Engineer: The target is a DUF1425 domain-containing protein from Pasteurellaceae: MIMKKFFLFATALLLASCSAQKPNLVSTQKPILNIAANLAQSIEANAGAHSAWVKNKSQQPIAFNYNLYWYDENGITQLFSTQQEKYQGALLLQPQQKAEINLTKPTAESVNYRLYLFSGNN

The starting minibinder is: QRRRRTYMDDLMQIAEDEGYQFVFNENYSFKSEEAYRRYMLQLIKEFIEEFPERGASPEALRRLLRLRRRILFA

Modelled complex:
């Protein structure tokens, strides 16, 4: 009965427990696409690594605006030549018309973008 | 006991509750937790600047500010 103090198993559990505290890391290979609620029902959009497009799926002309933000690999927003953290554009699409969005990077450090589509007066 | 909710998961939920389509993928890791926190703070800042123009609910703004505080003081 002498060798009954054997139960060090729990040590491993404690170590696993301590190391289970992972940072809140997020992986992304695709840009971020946001579409405002009042526009989302009328358009279809895609944001890829090198191209983005918007299509009007409705039966009426749609005018909308967009904001383009670029980030470096550390999440720092890149400045456009206007000294702004965003580029703003606008498009008018006829029913079923599809158009590409200009994704010109503001800096060489630009690696990921966010595209926000919204309508001011729809 | 699945995947833990991340700050991005919480931001996506706030945006989706306001009817925004939010597209986000995996396969890109930030170099550090600090880089990820900076990125999240920048996204929240951009959303806060944009939300009034969208007519977002006051609750959405409060949720963004709460998430911001969690990140700042984590």
């Amino acid at each position: 009965m002498i060798m009954k103090k054997f139960f060090l198993f729990a040590t491993a559990l404690l170590l696993a427990s301590c190391s289970a505290q992972k940072p809140n890391l997020v992986s992304t290979q695709k840009p971020i696409l946001n579409i405002a609620a009042n526009l989302a029902q009328s358009i279809e959009a895609n944001a890829g690594a090198h191209s983005a497009w918007v299509k009007n799926k409705s039966q009426q002309p749609i005018a909308f605006n967009y904001n383009l933000y670029w980030y470096d690999e550390n999440g720092i927003t890149q400045l456009f030549s206007t000294q702004q953290e965003k580029y703003q554009g606008a498009l008018l699409l006829q029913p079923q018309q599809k158009a590409e969005i200009n994704l010109t990077k503001p800096t060489a450090e630009s690696v990921n973008y966010r595209l926000y589509l919204f309508s001011g007066n729809n | 006991q699945r995947r833990r909710r991340t700050y991005m998961d919480d931001l996506m939920q706030i945006a989706e509750d306001e009817g925004y389509q939010f597209v986000f993928n995996e396969n890109y890791s930030f170099k550090s937790e600090e880089a990820y926190r900076r990125y999240m703070l920048q996204l929240i800042k951009e959303f806060i600047e944009e939300f009034p123009e969208r007519g977002a609910s006051p609750e959405a703004l409060r949720r963004l500010l709460r998430l911001r505080r969690r990140i700042l003081f984590a």

Analyst: All structures and binding effects here are predictions, presumably reasonable but unmeasured.

Engineer: Should Y28Q/Y39F/Q42N go into affinity maturation? Binder Y28 hydrogen-bonds to target S27 and T28, Y39 to target N112, and Q42 to target T77 and E85.

Analyst: Yes; predicted binding improves, making this the parent sequence. Q28 bonds to target K30's backbone, F39 loses the hydrogen bond but still rests against target I32, Y71 and G75, and N42 makes little contact. That largely hydrophobic patch may not need a hydroxyl, though no substitution is isolated.

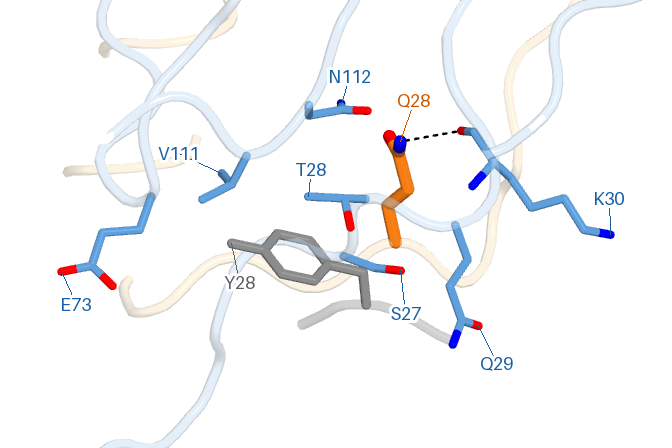
Y28Q near target S27 to K30, with the old side chain gray, the new orange and target residues blue. Each close-up shows one of several predicted models, with close polar atoms joined by dashes; a bond that most other predictions lack is treated as absent in the text.

Engineer: Does Y20E/K45F/E50A leave binding intact? Binder Y20 touches target A36 and Y116, K45 salt-bridges target E85, and E50 engages target Y69, R114 and Y116.

Analyst: No, it impairs predicted binding. The binder shifts, with E20 against target A36 and A37, F45 lacking a steady partner and A50 keeping only target Y116. Losing the salt bridges probably contributes.

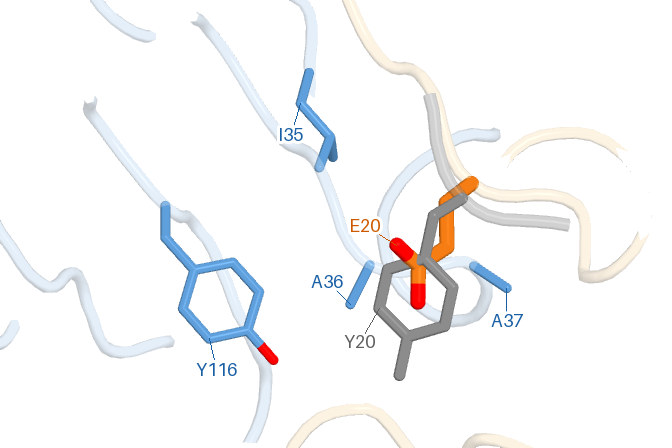
Y20E near target A36, A37 and Y116.

Engineer: How does R38Q/F39W/L43F affect recognition? Binder R38 lies against target I76, F39 against target I32, Y71 and G75, and L43 against target R114.

Analyst: Predicted recognition suffers badly, and no reliable binding arrangement emerges. The larger rings may crowd this helix face.

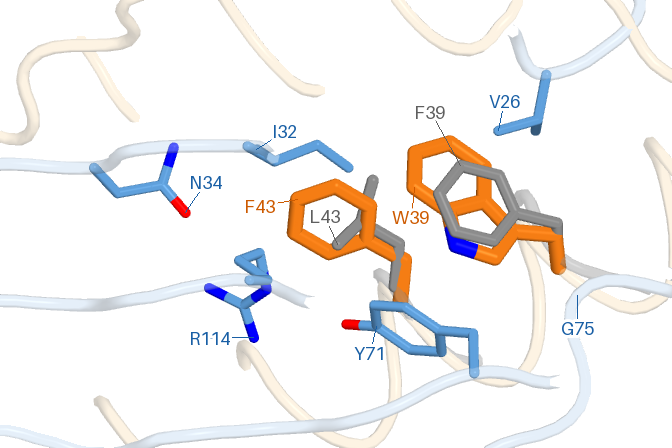
F39W/L43F near target I32, Y71, G75 and R114.

Engineer: Does F22Q/K31W/E46F loosen the hold? Binder F22 touches target I32, K31 grazes target E73 and N74, and E46 bonds to target Y71, T77 and R114.

Analyst: Yes, the predicted hold is greatly reduced, with no convincing placement. Removing both hydrophobic packing and a well-connected carboxylate could explain it.

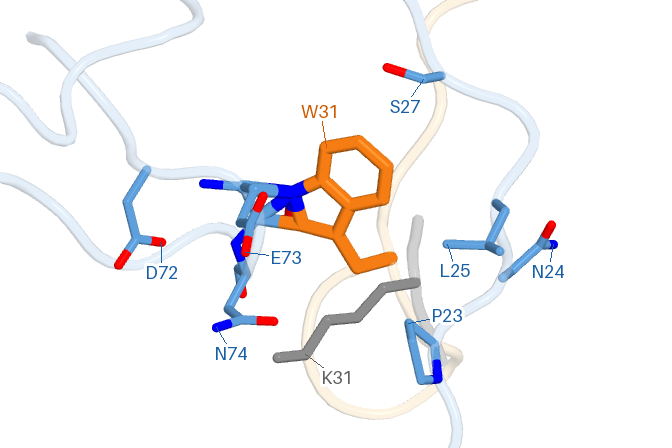
K31W near target L25, E73 and N74.

Engineer: Quick check on E50N: gain, loss, or wash? Binder E50 hydrogen-bonds to target Y69 and salt-bridges target R114.

Analyst: A large predicted loss, leaving the docking uncertain. Shorter, neutral asparagine presumably cannot replace the charge pairing.

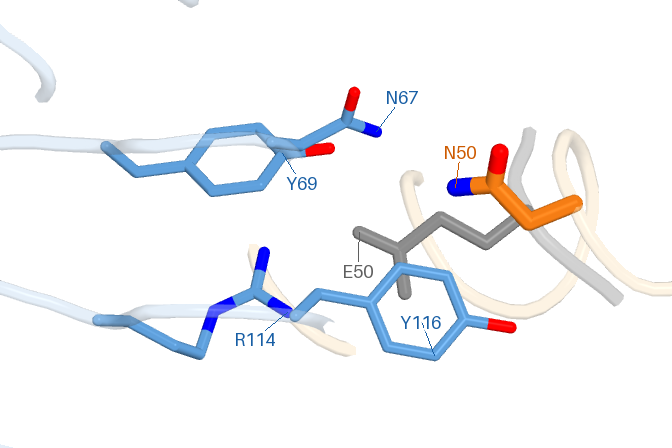
E50N near target Y69, R114 and Y116.

Engineer: Should E18S/F24P/E50Q go forward? Binder E18 skims target A37, F24 touches target I32, and E50 pairs with target R114.

Analyst: No; it is predicted to undermine binding severely, and no dependable complex forms. Glutamine keeps glutamate's length without its charge, while proline may distort the loop.

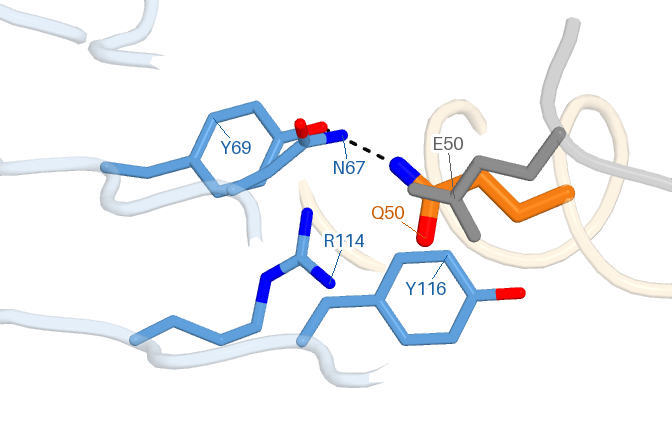
E50Q near target Y69, R114 and Y116.

Engineer: Does binding survive F24W/K31E/A35Q intact? Binder F24 meets target I32, K31 brushes target E73, and A35 meets target N74.

Analyst: No, predicted binding weakens. W24 keeps its partner and Q35 adds a hydrogen bond to target N74, but E31 has no stable contact and binder F39 loses target I32. Tryptophan may displace F39, or target E73 may repel the new glutamate.

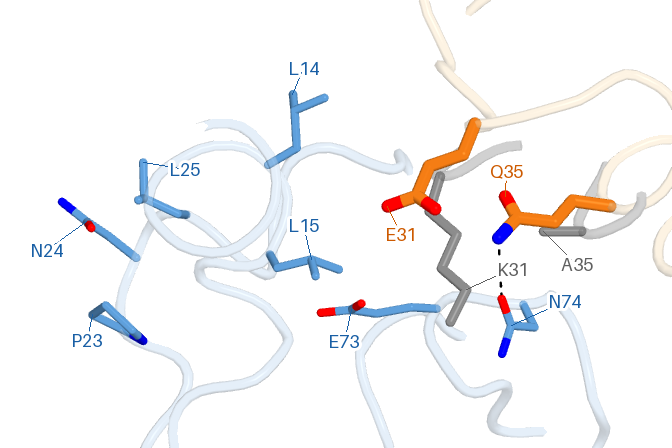
K31E/A35Q near target E73 and N74.

Engineer: What does F39Y/E49Q/E53K do to recognition? Binder F39 covers target I32, Y71 and G75, E49 sits near like-charged target E85, and E53 grazes target N122.

Analyst: Modelled recognition suffers greatly. Without a trustworthy placement, contacts cannot explain why, and the restored hydroxyl cannot be separated from the charge changes.

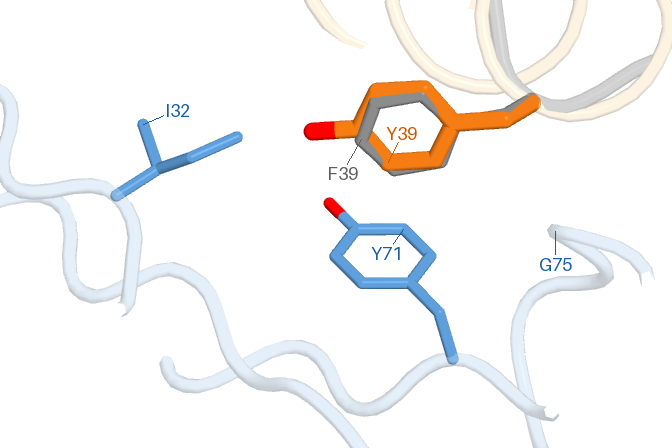
F39Y, overlaid on the parent sequence's pose, near target I32, Y71 and G75.

Engineer: Does K31R/E50M/R54W reduce the hold? Binder K31 skims target E73, E50 bonds to target Y69 and R114, and R54 leans on target F118.

Analyst: Yes, the computed hold drops sharply, and the binder shifts. R31 salt-bridges target E73, but M50 retains only target Y116, which W54 just brushes. The new bridge apparently cannot offset the losses.

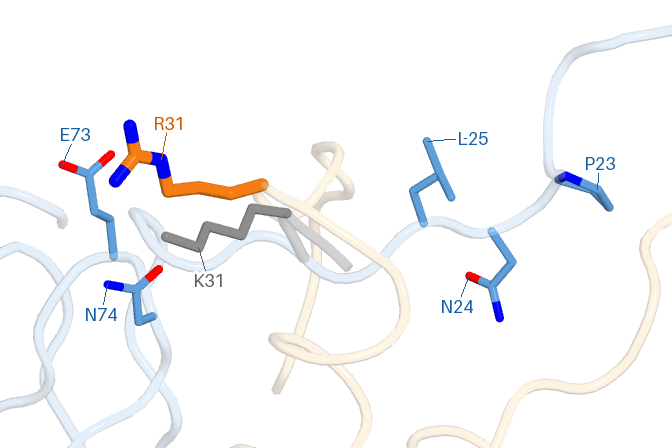
K31R near target E73 and N74.

Engineer: E50D changes that same binder glutamate facing target Y69, R114 and Y116. Gain, loss, or wash?

Analyst: A predicted loss, though milder than with E50N. Aspartate keeps all those interactions, suggesting that charge matters and glutamate's extra reach gives better geometry.

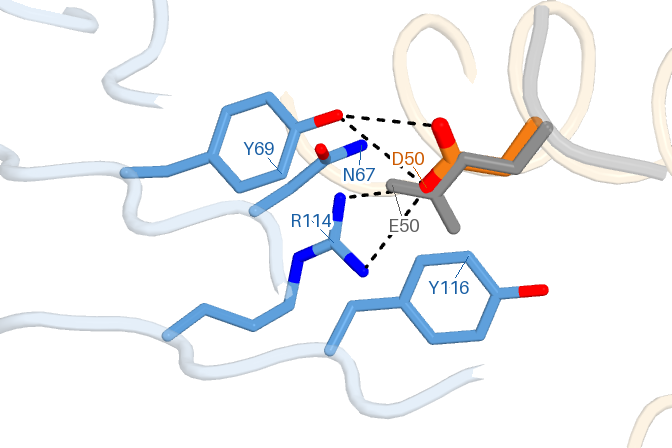
E50D near target Y69, R114 and Y116.

Engineer: Does Y20W/Q21S/F47Y belong in affinity maturation? Binder Y20 touches target A36 and Y116, Q21 pairs backbones with target I35, and F47 rests on target R114.

Analyst: No; expected binding falls steeply. S21 keeps the pairing and Y47 adds a hydrogen bond to target N34, but W20 only grazes target I35 and A37. Lost packing may hurt, as may binder R54 approaching the positive target R114.

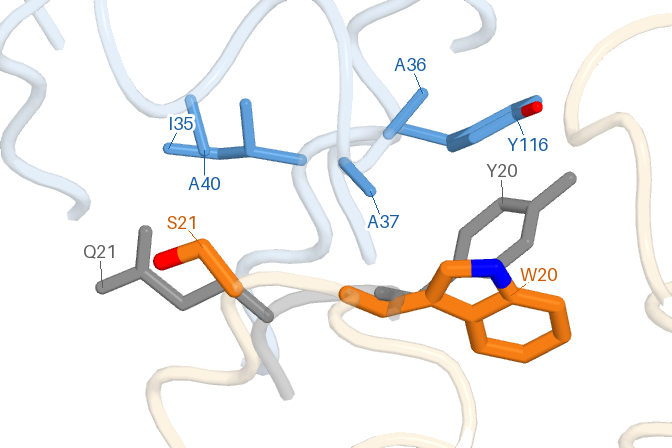
Y20W/Q21S near target I35, A36, A37 and Y116.

Engineer: Does K31P leave binding intact? Binder K31 lightly touches target L25, V26, E73 and N74.

Analyst: Yes, predicted binding is essentially untouched, and the parent sequence stays. Proline still skims target E73 and N74, so lysine probably contributes little in this background.

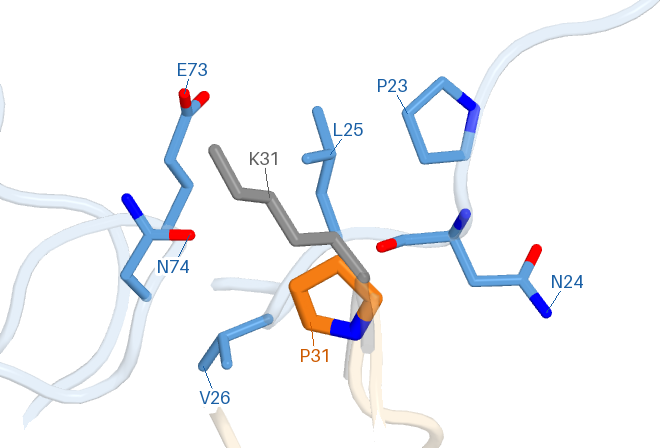
K31P near target L25, V26, E73 and N74.

Engineer: How does recognition respond to Q21V/N25D/K45R? Binder Q21 pairs with target I35, N25 touches target K30, and K45 salt-bridges target E85.

Analyst: Predicted recognition improves, and this becomes the parent sequence. Those contacts persist, and binder V23 gains packing against target L33. Valine favors strands and aspartate complements lysine, but the credit belongs to the set.

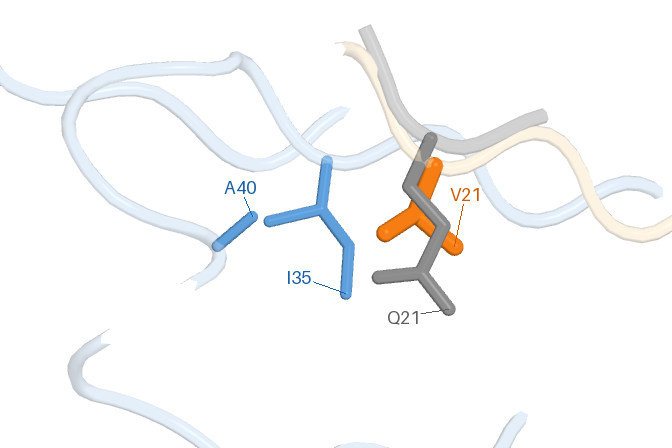
Q21V near target I35 and A40.

Engineer: Does D25A/K31F/L43M weaken the hold? Binder D25 touches target K30, K31 now salt-bridges target E73, and L43 meets target I32.

Analyst: Yes, the modelled hold is much weaker. A25 still touches target K30, F31 lies against target L25 and E73, and M43 against target I32 and R114. Added packing seems a poor exchange for complementary charges.

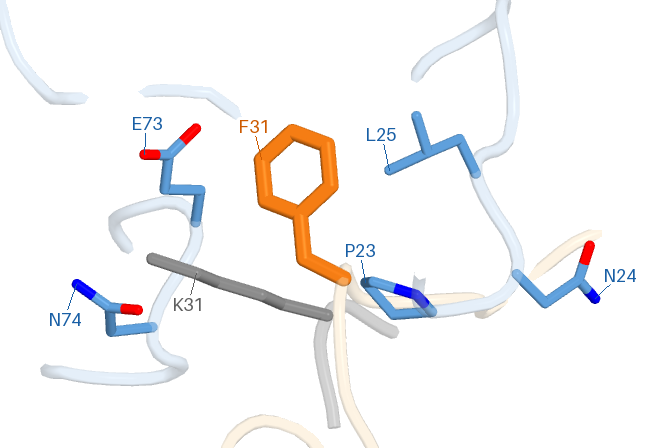
K31F near target L25 and E73.

Engineer: G19R/K31L/F47Y: gain, loss, or wash? Binder G19 grazes target A37, K31 pairs with target E73, and F47 touches target R114.

Analyst: A large predicted loss. R19 pairs backbones with target A37 and Y47 hydrogen-bonds to target N34, but L31 forfeits the salt bridge. That may matter, though tyrosine 47 also features in an earlier steep loss.

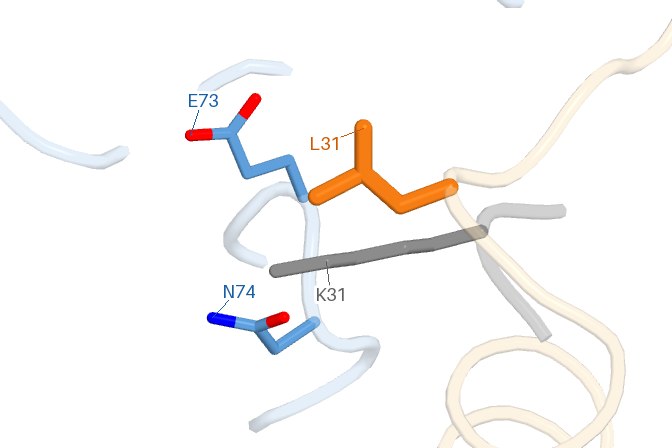
K31L near target E73 and N74.

Engineer: Should F47Q go into affinity maturation? It replaces the binder ring lying against target R114.

Analyst: Yes; it boosts predicted binding and joins the parent sequence. Binder Q47 and Y20 both gain hydrogen bonds to target N34. Tyrosine 47 bonds there too, so glutamine's advantage may be a slimmer shape that lets Y20 settle alongside.

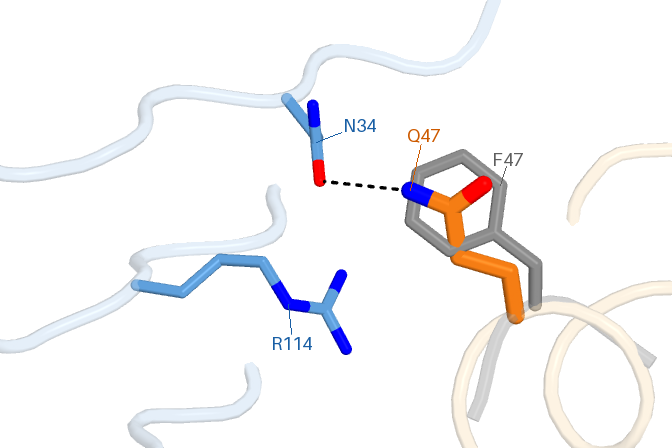
F47Q near target N34 and R114.

Engineer: Does V21K/L43V/I71V preserve binding? Binder V21 pairs with target I35, L43 touches target R114, and I71 has no consistent target contact.

Analyst: Yes, predicted binding is about the same, so the parent sequence stays. K21 keeps the pairing, plausibly because it runs through the backbone. V43 meets target Y71, and binder V71 remains unengaged.

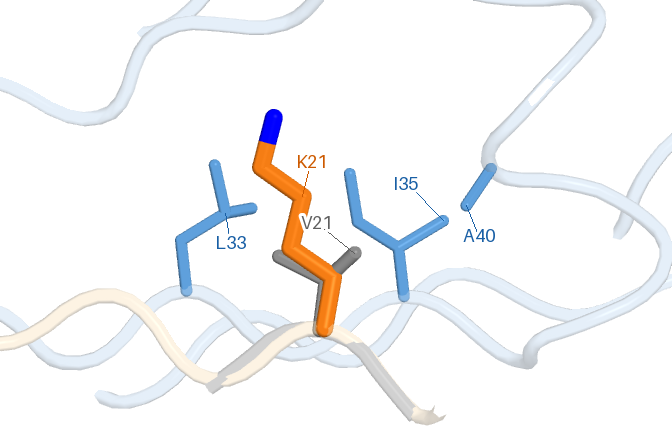
V21K near target L33, I35 and A40.

Engineer: Which design comes out best?

Analyst: The one carrying Y28Q/Y39F/Q42N, Q21V/N25D/K45R and F47Q, predicted to bind far better than the start: QRRRRTYMDDLMQIAEDEGYVFVFDENQSFKSEEAYRRFMLNLIREQIEEFPERGASPEALRRLLRLRRRILFA

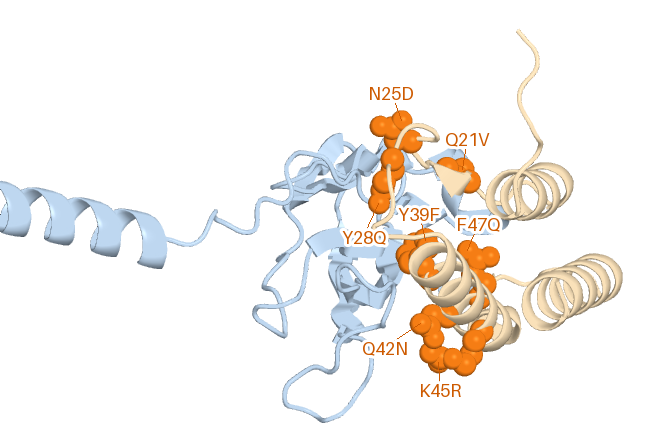
The final complex, with the target pale blue, the binder pale orange and substituted side chains as orange spheres.

Engineer: What does this target want from a binder?

Analyst: The predictions favor a binder strand whose positions 21 and 23 pair backbones with target I35 and L33, with phenylalanines at binder 22, 24 and 39 around target I32. They favor glutamates at binder 46 and 50, sharing target R114 and hydrogen-bonding to target Y71 and Y69 respectively. Single substitutions give the clearest evidence: position 50 prefers both negative charge and reach, and 47 prefers glutamine to phenylalanine, joining binder Y20 at target N34.

Around that core, the favored design matches charges: binder D25 with target K30, binder K31 with target E73, and binder R45 with target E85. The predictions argue against shortening or neutralizing binder E50. Less certainly, since those substitutions come in groups, they disfavor bulkier rings at binder 20, 24, 39 and 43, tyrosine at 47, and hydrophobic replacements at 31 once its salt bridge has formed.